Client: My target is a DUF1735 domain-containing protein from Bacteroidota: MAITLWSACKKDYPVDEDGLLITSRTECYVSNFELLGTDYVTVRTKAAVIDTLAQTIRVEVFNGTDLKNLYPQFSLITDAKLDPKIVGKVDFSNLASPKVWTVVSGNRQVRKPYTVYITVQPR

The starting design is this antibody Fv: VH: QVQLVQSGAEVKKPGASVKVSCKGSGYTFNDYAMHWVRQAPGQRLEWIGEIRHKYGQIYYNQKFKGRVTLTVDISASTAYMELSSLRSEDTAVYYCARKKLAKKPENGFDVWGQGTLVTVSS VL: DVVMTQSPLSLPVTPGEPASISCRSSQSLLLFNGNNLLNWYLQKPGQSPQLLIYGGSDRFSGVPDRFSGSGSGTDFTLKISRVEAEDVGVYYCMQGFRLPRTFGQGTKVEIK

A model of the two together, with the target as the first chain:
Amino acid sequence: MAITLWSACKKDYPVDEDGLLITSRTECYVSNFELLGTDYVTVRTKAAVIDTLAQTIRVEVFNGTDLKNLYPQFSLITDAKLDPKIVGKVDFSNLASPKVWTVVSGNRQVRKPYTVYITVQPR
Amino acid sequence: QVQLVQSGAEVKKPGASVKVSCKGSGYTFNDYAMHWVRQAPGQRLEWIGEIRHKYGQIYYNQKFKGRVTLTVDISASTAYMELSSLRSEDTAVYYCARKKLAKKPENGFDVWGQGTLVTVSS
Amino acid sequence: DVVMTQSPLSLPVTPGEPASISCRSSQSLLLFNGNNLLNWYLQKPGQSPQLLIYGGSDRFSGVPDRFSGSGSGTDFTLKISRVEAEDVGVYYCMQGFRLPRTFGQGTKVEIK
């Protein structure tokens, strides 16, 4: 049996590799950003500042925060997802090299990178 | 035994906020997303949002226009739904419900909390 | 939003007789792989909802054989082959194809 017969019979699955439906939506933004410590309590001193035009997220964390073991959480517009996918803890300890996550629209065709800037509360 | 146990009934004034808790037990908490659904008196069920805390992803019903905040304390196996700027039409029973994180979008909400009545009145 | 429409909204039944509930969606719920993103729930008096059917036709674990789901695309049916007293409550269909997820109005099944 030729390999091409297998390929010709396949249909695209409308659920992506993350189990999310692919839709017609083009919106690509973050509405909130939370950052939790290993005790799952926020390490933010105040709400993150999100700029959807500049595609930046600025967050201040408490002095003494363990920056190597944080759980970021993104509130995303309908049907959007993140690239890369977050699985588990993230190391934010290199403040000079901010992390970037790309928000990918519901139709998977619009991509907007968001840069996360962490500052540590002065003490 | 797999359970979702919610916090008790709340009475609030318009303009206030409410935070409902939902504690899971008897299962691997991170294997499931938590959904929130409400039911106003005599009305249909209404989906509020979903938190996929394992993946740091939160999705809201846009009807609520940023009035809802979903969070999770994984160490306590507890999800929270906070609704701010309460109005009388927010009077409802609020449910948490889990959905397995898998590549099967046809899966349903297989375990529900007992519901939390939130009454908004002046 | 996907509009889900149930009929009838009230269904008085005699025990032992069949019951049938219709659910229609304003958009197709059919994935190209043949799965329908439709669930059925029962909310018994004073209880939270419980899952009966997922994928349009698959019985959830522990759900009796007398419950069956059928239909595809926009038109779905829940059937109870022989209604028992414990089956009273409000039945809801829900679509999982689009956000926000949406429910039908509910069908109240009661003993007449």

How does it sit on the target?

Consultant: The structures and binding outcomes here are computational estimates, and none has been measured. HC and LC mark the antibody's heavy and light chains, each numbered sequentially.

In CDR-H2, HC G56 and I58 form backbone hydrogen bonds with a target strand at F74 and L76. HC Y59 rests on target L76 and hydrogen-bonds to the backbone of target A80, while HC R52 bonds to that of target D18. CDR-H3 and the LC loops cover a target loop running from D12 to L21, and LC L99 lies against target T78.

Client: What does HC G56L + LC F32Y do?

Consultant: Predicted affinity decreases. In the parent, HC G56 bonds to the backbone of target F74, and LC F32 lies across target D12, Y13 and P14. The mutant cannot be placed reliably, so its contacts are unknown, and the effects of the two substitutions cannot be separated.

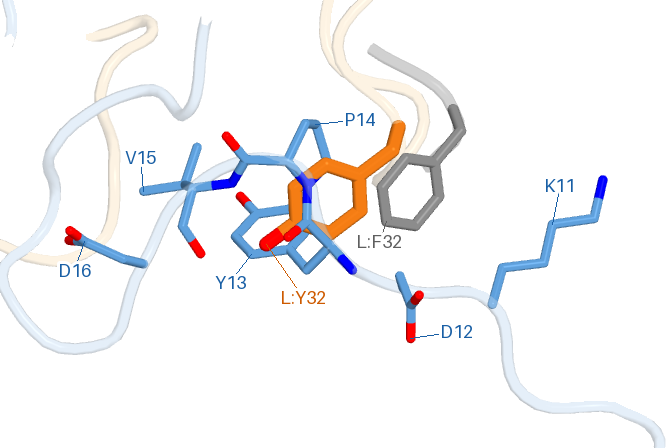
LC F32Y is laid onto the parent's pose near target D12, Y13 and P14, with the old side chain gray, the new one orange and target residues blue. Only one of the repeated predictions is pictured each time, with dashes for its possible hydrogen bonds; the discussion ignores those that don't recur across predictions.

Client: And HC Y59V?

Consultant: It ranks lower than the parent. Valine is probably too short to cover target L76 as tyrosine does, and its side chain cannot hydrogen-bond to target A80. There is no dependable model of the complex to check this against.

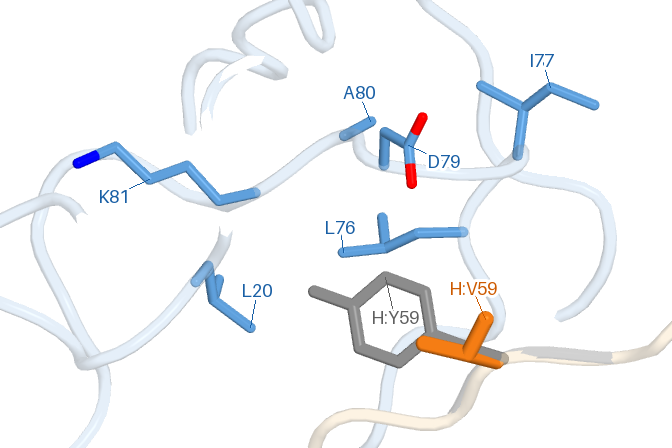
HC Y59V is overlaid on the parent's pose beside target L76 and A80.

Client: What about HC Y59L?

Consultant: This is also predicted to be deleterious, again with an uncertain pose. Leucine is larger than valine but still lacks the ring and hydroxyl, which suggests that hydrophobicity alone is insufficient beside target L76 and A80.

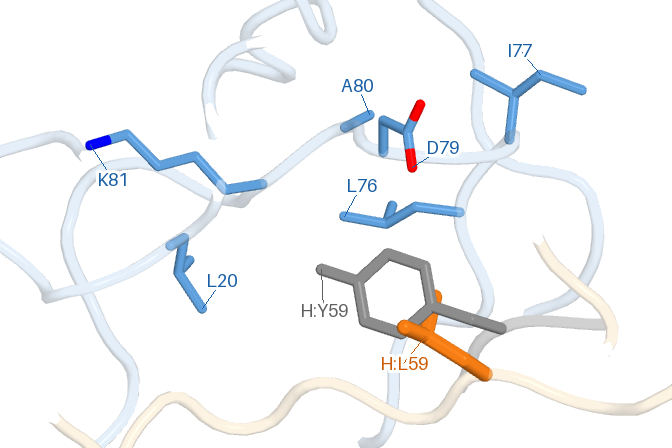
HC Y59L is shown with target L20, L76 and A80.

Client: How does HC G56D + LC F32S fare?

Consultant: Computed binding goes down, and no trustworthy pose emerges. Aspartate adds bulk and charge where glycine pairs with target F74, while serine removes the ring lying on target D12 to P14. Either could contribute.

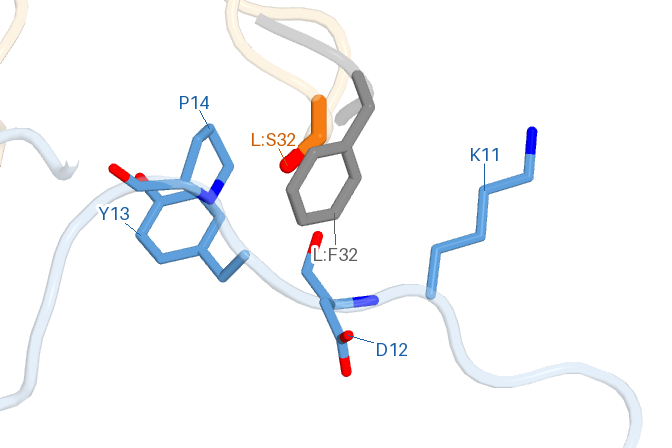
LC F32S is superimposed on the parent's pose near target D12, Y13 and P14.

Client: What happens with LC L31I?

Consultant: It is predicted to be neutral, so the parent stays. Leucine rests against target V15, whereas isoleucine only grazes target Y13 and L21. That particular leucine contact seems to matter little.

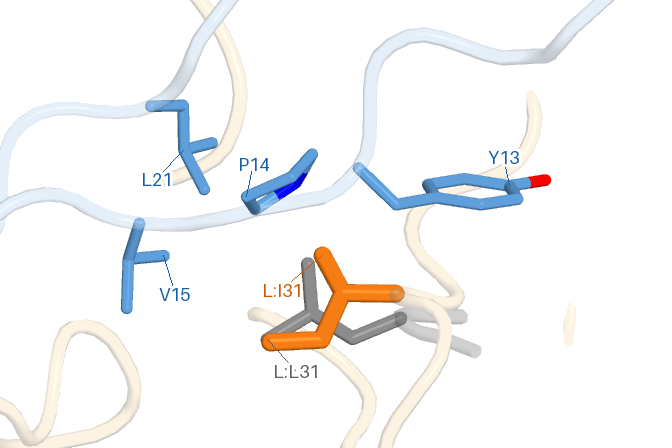
LC L31I appears with target Y13, V15 and L21.

Client: And HC I58M + HC Y59F?

Consultant: The mutant is inferior by the score. In the parent, HC I58 pairs with the backbone of target F74 and L76 and touches S75. Methionine may support that pairing less well than β-branched isoleucine, and phenylalanine has no hydroxyl to offer target A80. With two changes and no reliable pose, both explanations remain tentative.

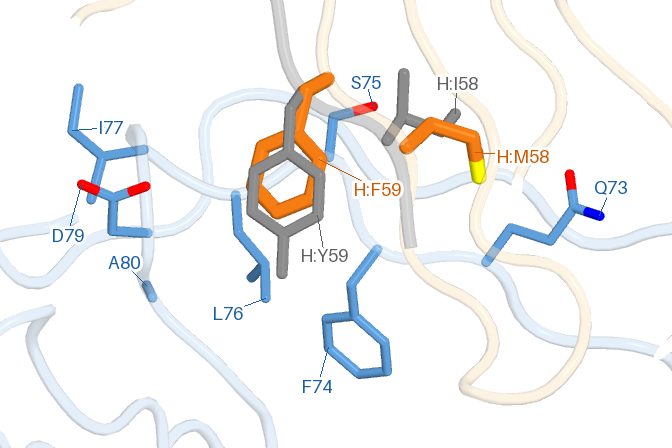
HC I58M + HC Y59F is shown with target F74, S75, L76 and A80.

Client: What does HC G56I give?

Consultant: Predicted affinity decreases, and here the change at HC 56 stands alone. The new contacts are uncertain, but a bulky side chain plausibly hinders the close approach that glycine makes to the backbone of target F74.

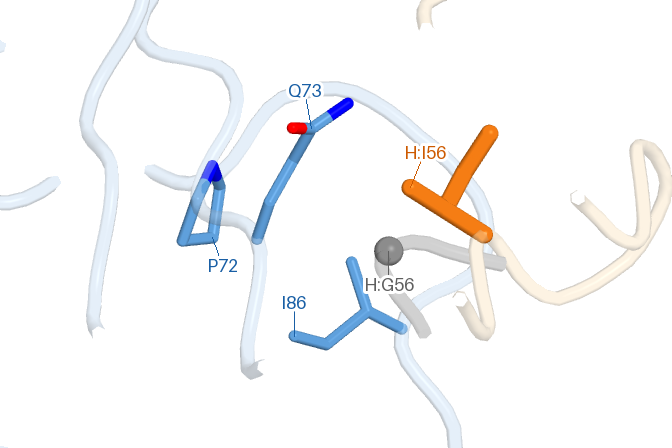
HC G56I is drawn near target P72, Q73 and I86.

Client: How about LC G96L?

Consultant: It ranks lower. The glycine only brushes target L21, and the mutant has no credible pose, so contacts do not explain the result. Leucine might disturb the shape of CDR-L3.

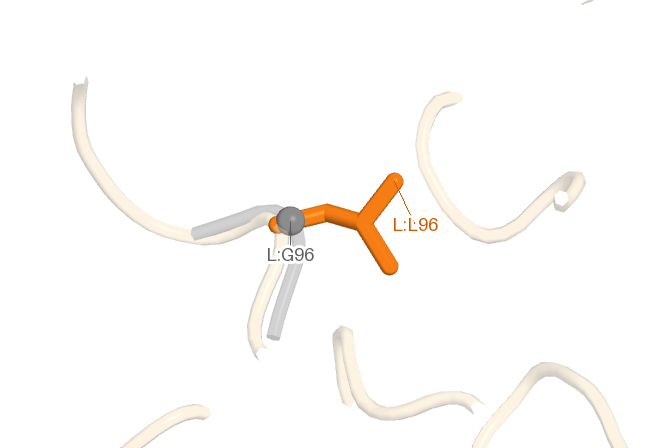
LC G96L is shown with no target residue close enough to draw.

Client: And HC G56D + HC A102Y?

Consultant: The pair is predicted to be deleterious and leaves the pose unresolved. HC A102 lightly touches target G19, where tyrosine might not fit. However, every mutant so far that replaces HC G56 ranks lower, so disturbing its bond to target F74 could be enough.

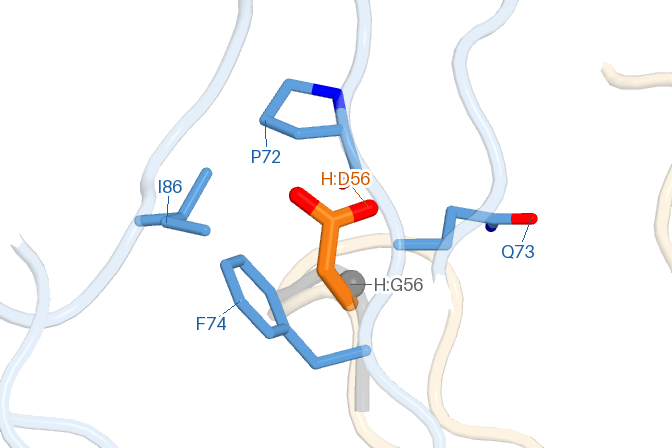
HC G56D is laid onto the parent's pose beside target Q73, F74 and I86.

Client: What comes of HC Y55F + LC N33L?

Consultant: Computed binding is about unchanged, and the starting design remains the parent. Phenylalanine keeps the tyrosine's contact with target K85 but not V87, and HC I58 loses its packing against target S75. LC 33 has no consistent target contact as either residue.

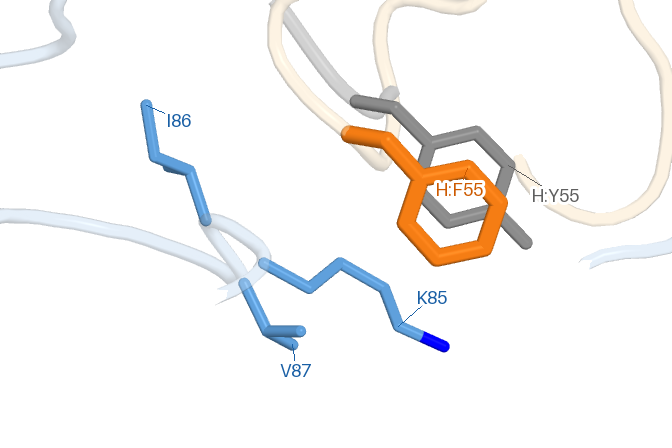
HC Y55F appears beside target K85, I86 and V87.

Client: What about LC L99K?

Consultant: Predicted affinity increases greatly, and this mutant becomes the parent. Where leucine leans on target T78, lysine forms a salt bridge with the neighbouring D79. A positive charge appears to suit this acidic spot better than a hydrocarbon does. The backbone of HC H53 also gains a hydrogen bond to target Q73.

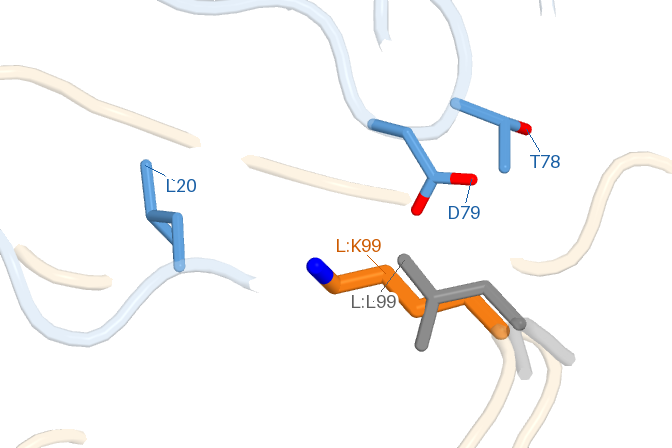
LC L99K is shown with target T78 and D79.

Client: On that parent, what does HC Q57E do?

Consultant: It is superior by the score and is carried forward. Glutamine only skims several target residues, including K81, whereas glutamate settles against target L76 and L82 and hydrogen-bonds to the L82 backbone. HC Y59 gains packing against target A80, as does HC K103 against target G19.

The HC H53 hydrogen bond and the LC K99 salt bridge both disappear, so the closer fit of CDR-H2 presumably outweighs those losses.

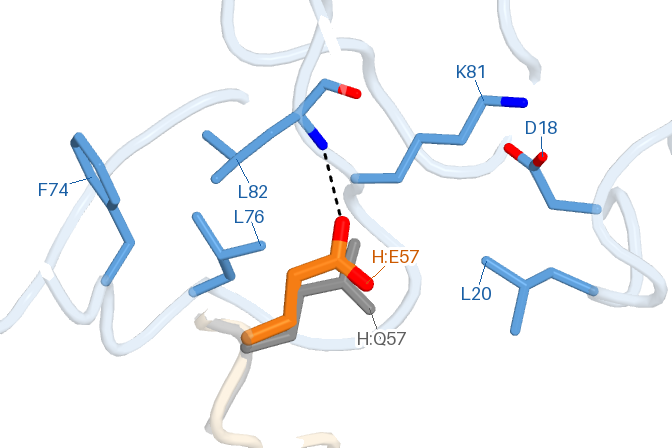
HC Q57E is drawn among target L76, K81 and L82.

Client: And LC K99P?

Consultant: Computed binding goes down sharply. In this parent, lysine makes only glancing contact with target T78 and D79. Proline sits against T78, while LC F32 loses contact with target Y13. These shifts hardly explain so large a drop. Lysine's charge may help even without a steady salt bridge, and proline may distort the loop.

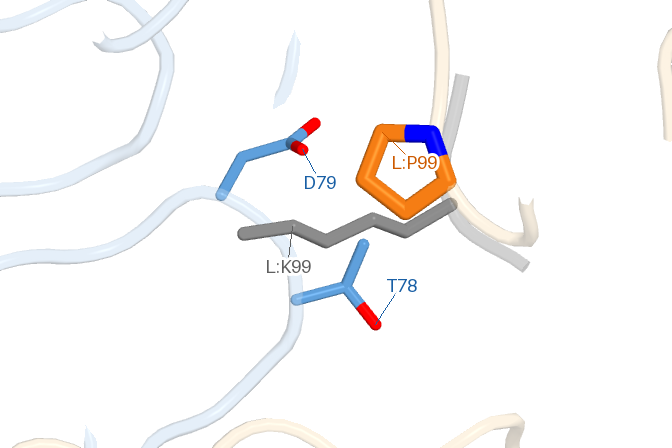
LC K99P appears next to target T78 and D79.

Client: How does HC Y59W + LC F32S compare?

Consultant: It ranks higher, and both substitutions pass into the parent. Tryptophan keeps the contact with target L76 and the hydrogen bond to the A80 backbone, while trading packing on A80 for target L20. Its larger ring system, which still carries a hydrogen-bond donor, may suit this site. Serine touches only target D12, giving up Y13 and P14. Neither substitution can take the credit alone.

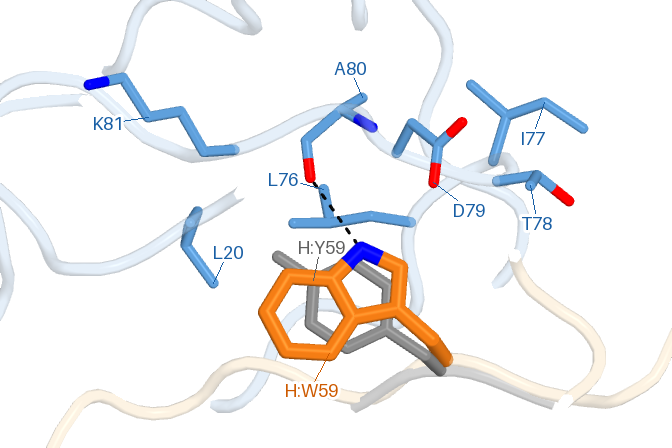
HC Y59W is shown among target L20, L76 and A80.

Client: What about HC W59Y + LC S32L?

Consultant: This mutant is inferior to the parent by the score. Tyrosine regains packing on target A80 but loses L20, and leucine makes no lasting contact where serine meets target D12. That fits a preference for HC W59, although the LC change could also be responsible.

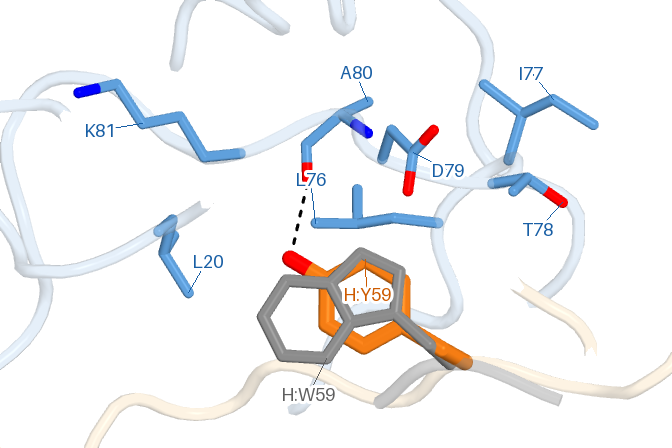
HC W59Y is drawn with target L20, L76 and A80.

Client: And HC R52S?

Consultant: Predicted affinity decreases. Arginine hydrogen-bonds to the backbone of target D18 and lies against L20, and serine, apparently too short, does neither. HC I58 also loses its packing on target S75, and HC P105 and LC L31 lose target L21. New contacts from HC K103 to target D18 and from LC F97 to target L21 do not seem to compensate.

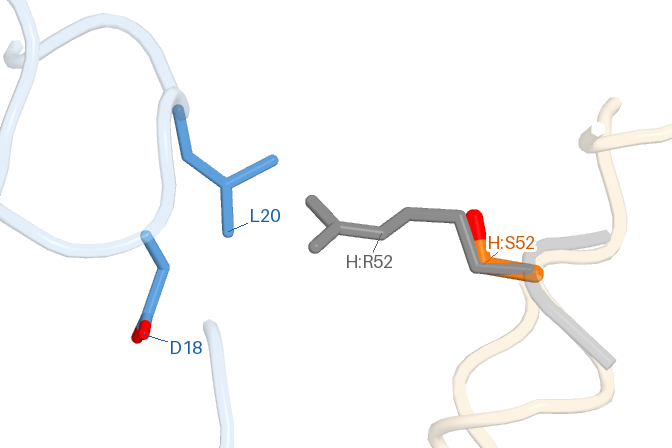
HC R52S appears beside target D18 and L20.

Client: Which design ranks highest overall?

Consultant: The one carrying HC Q57E + HC Y59W + LC F32S + LC L99K. It ranks far higher than the start, and its interface is predicted with confidence.

Its sequence is: VH: QVQLVQSGAEVKKPGASVKVSCKGSGYTFNDYAMHWVRQAPGQRLEWIGEIRHKYGEIWYNQKFKGRVTLTVDISASTAYMELSSLRSEDTAVYYCARKKLAKKPENGFDVWGQGTLVTVSS VL: DVVMTQSPLSLPVTPGEPASISCRSSQSLLLSNGNNLLNWYLQKPGQSPQLLIYGGSDRFSGVPDRFSGSGSGTDFTLKISRVEAEDVGVYYCMQGFRKPRTFGQGTKVEIK

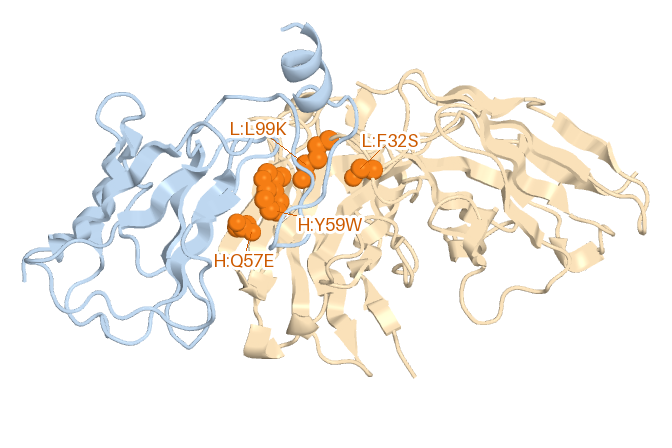
The final complex shows the target in pale blue and the binder in pale orange, with side chains that differ from the start as orange spheres.

Client: So what does this target want from a binder?

Consultant: The predictions favor an interface built on CDR-H2, with HC G56 and I58 pairing backbone to backbone with target F74 and L76. Around that pairing they favor a long hydrogen-bond donor, arginine, at HC 52, and glutamate at HC 57 to meet target L82. HC 59 seems to need an aromatic side chain that can donate a hydrogen bond to target A80. Tryptophan ranks highest there, though only assessed together with LC S32. At LC 99, near the acidic target D79, lysine is strongly preferred over leucine or proline.

In the final model, HC P105, LC L31 and LC L37 add nonpolar contacts to target L21, and the HC framework touches target Y40, though how much these contribute is unclear. Conservative changes at HC 55 and LC 31 look tolerated. The predictions argue against bulk in place of glycine at HC 56 or LC 96, aliphatic side chains at HC 59, and a short side chain at HC 52.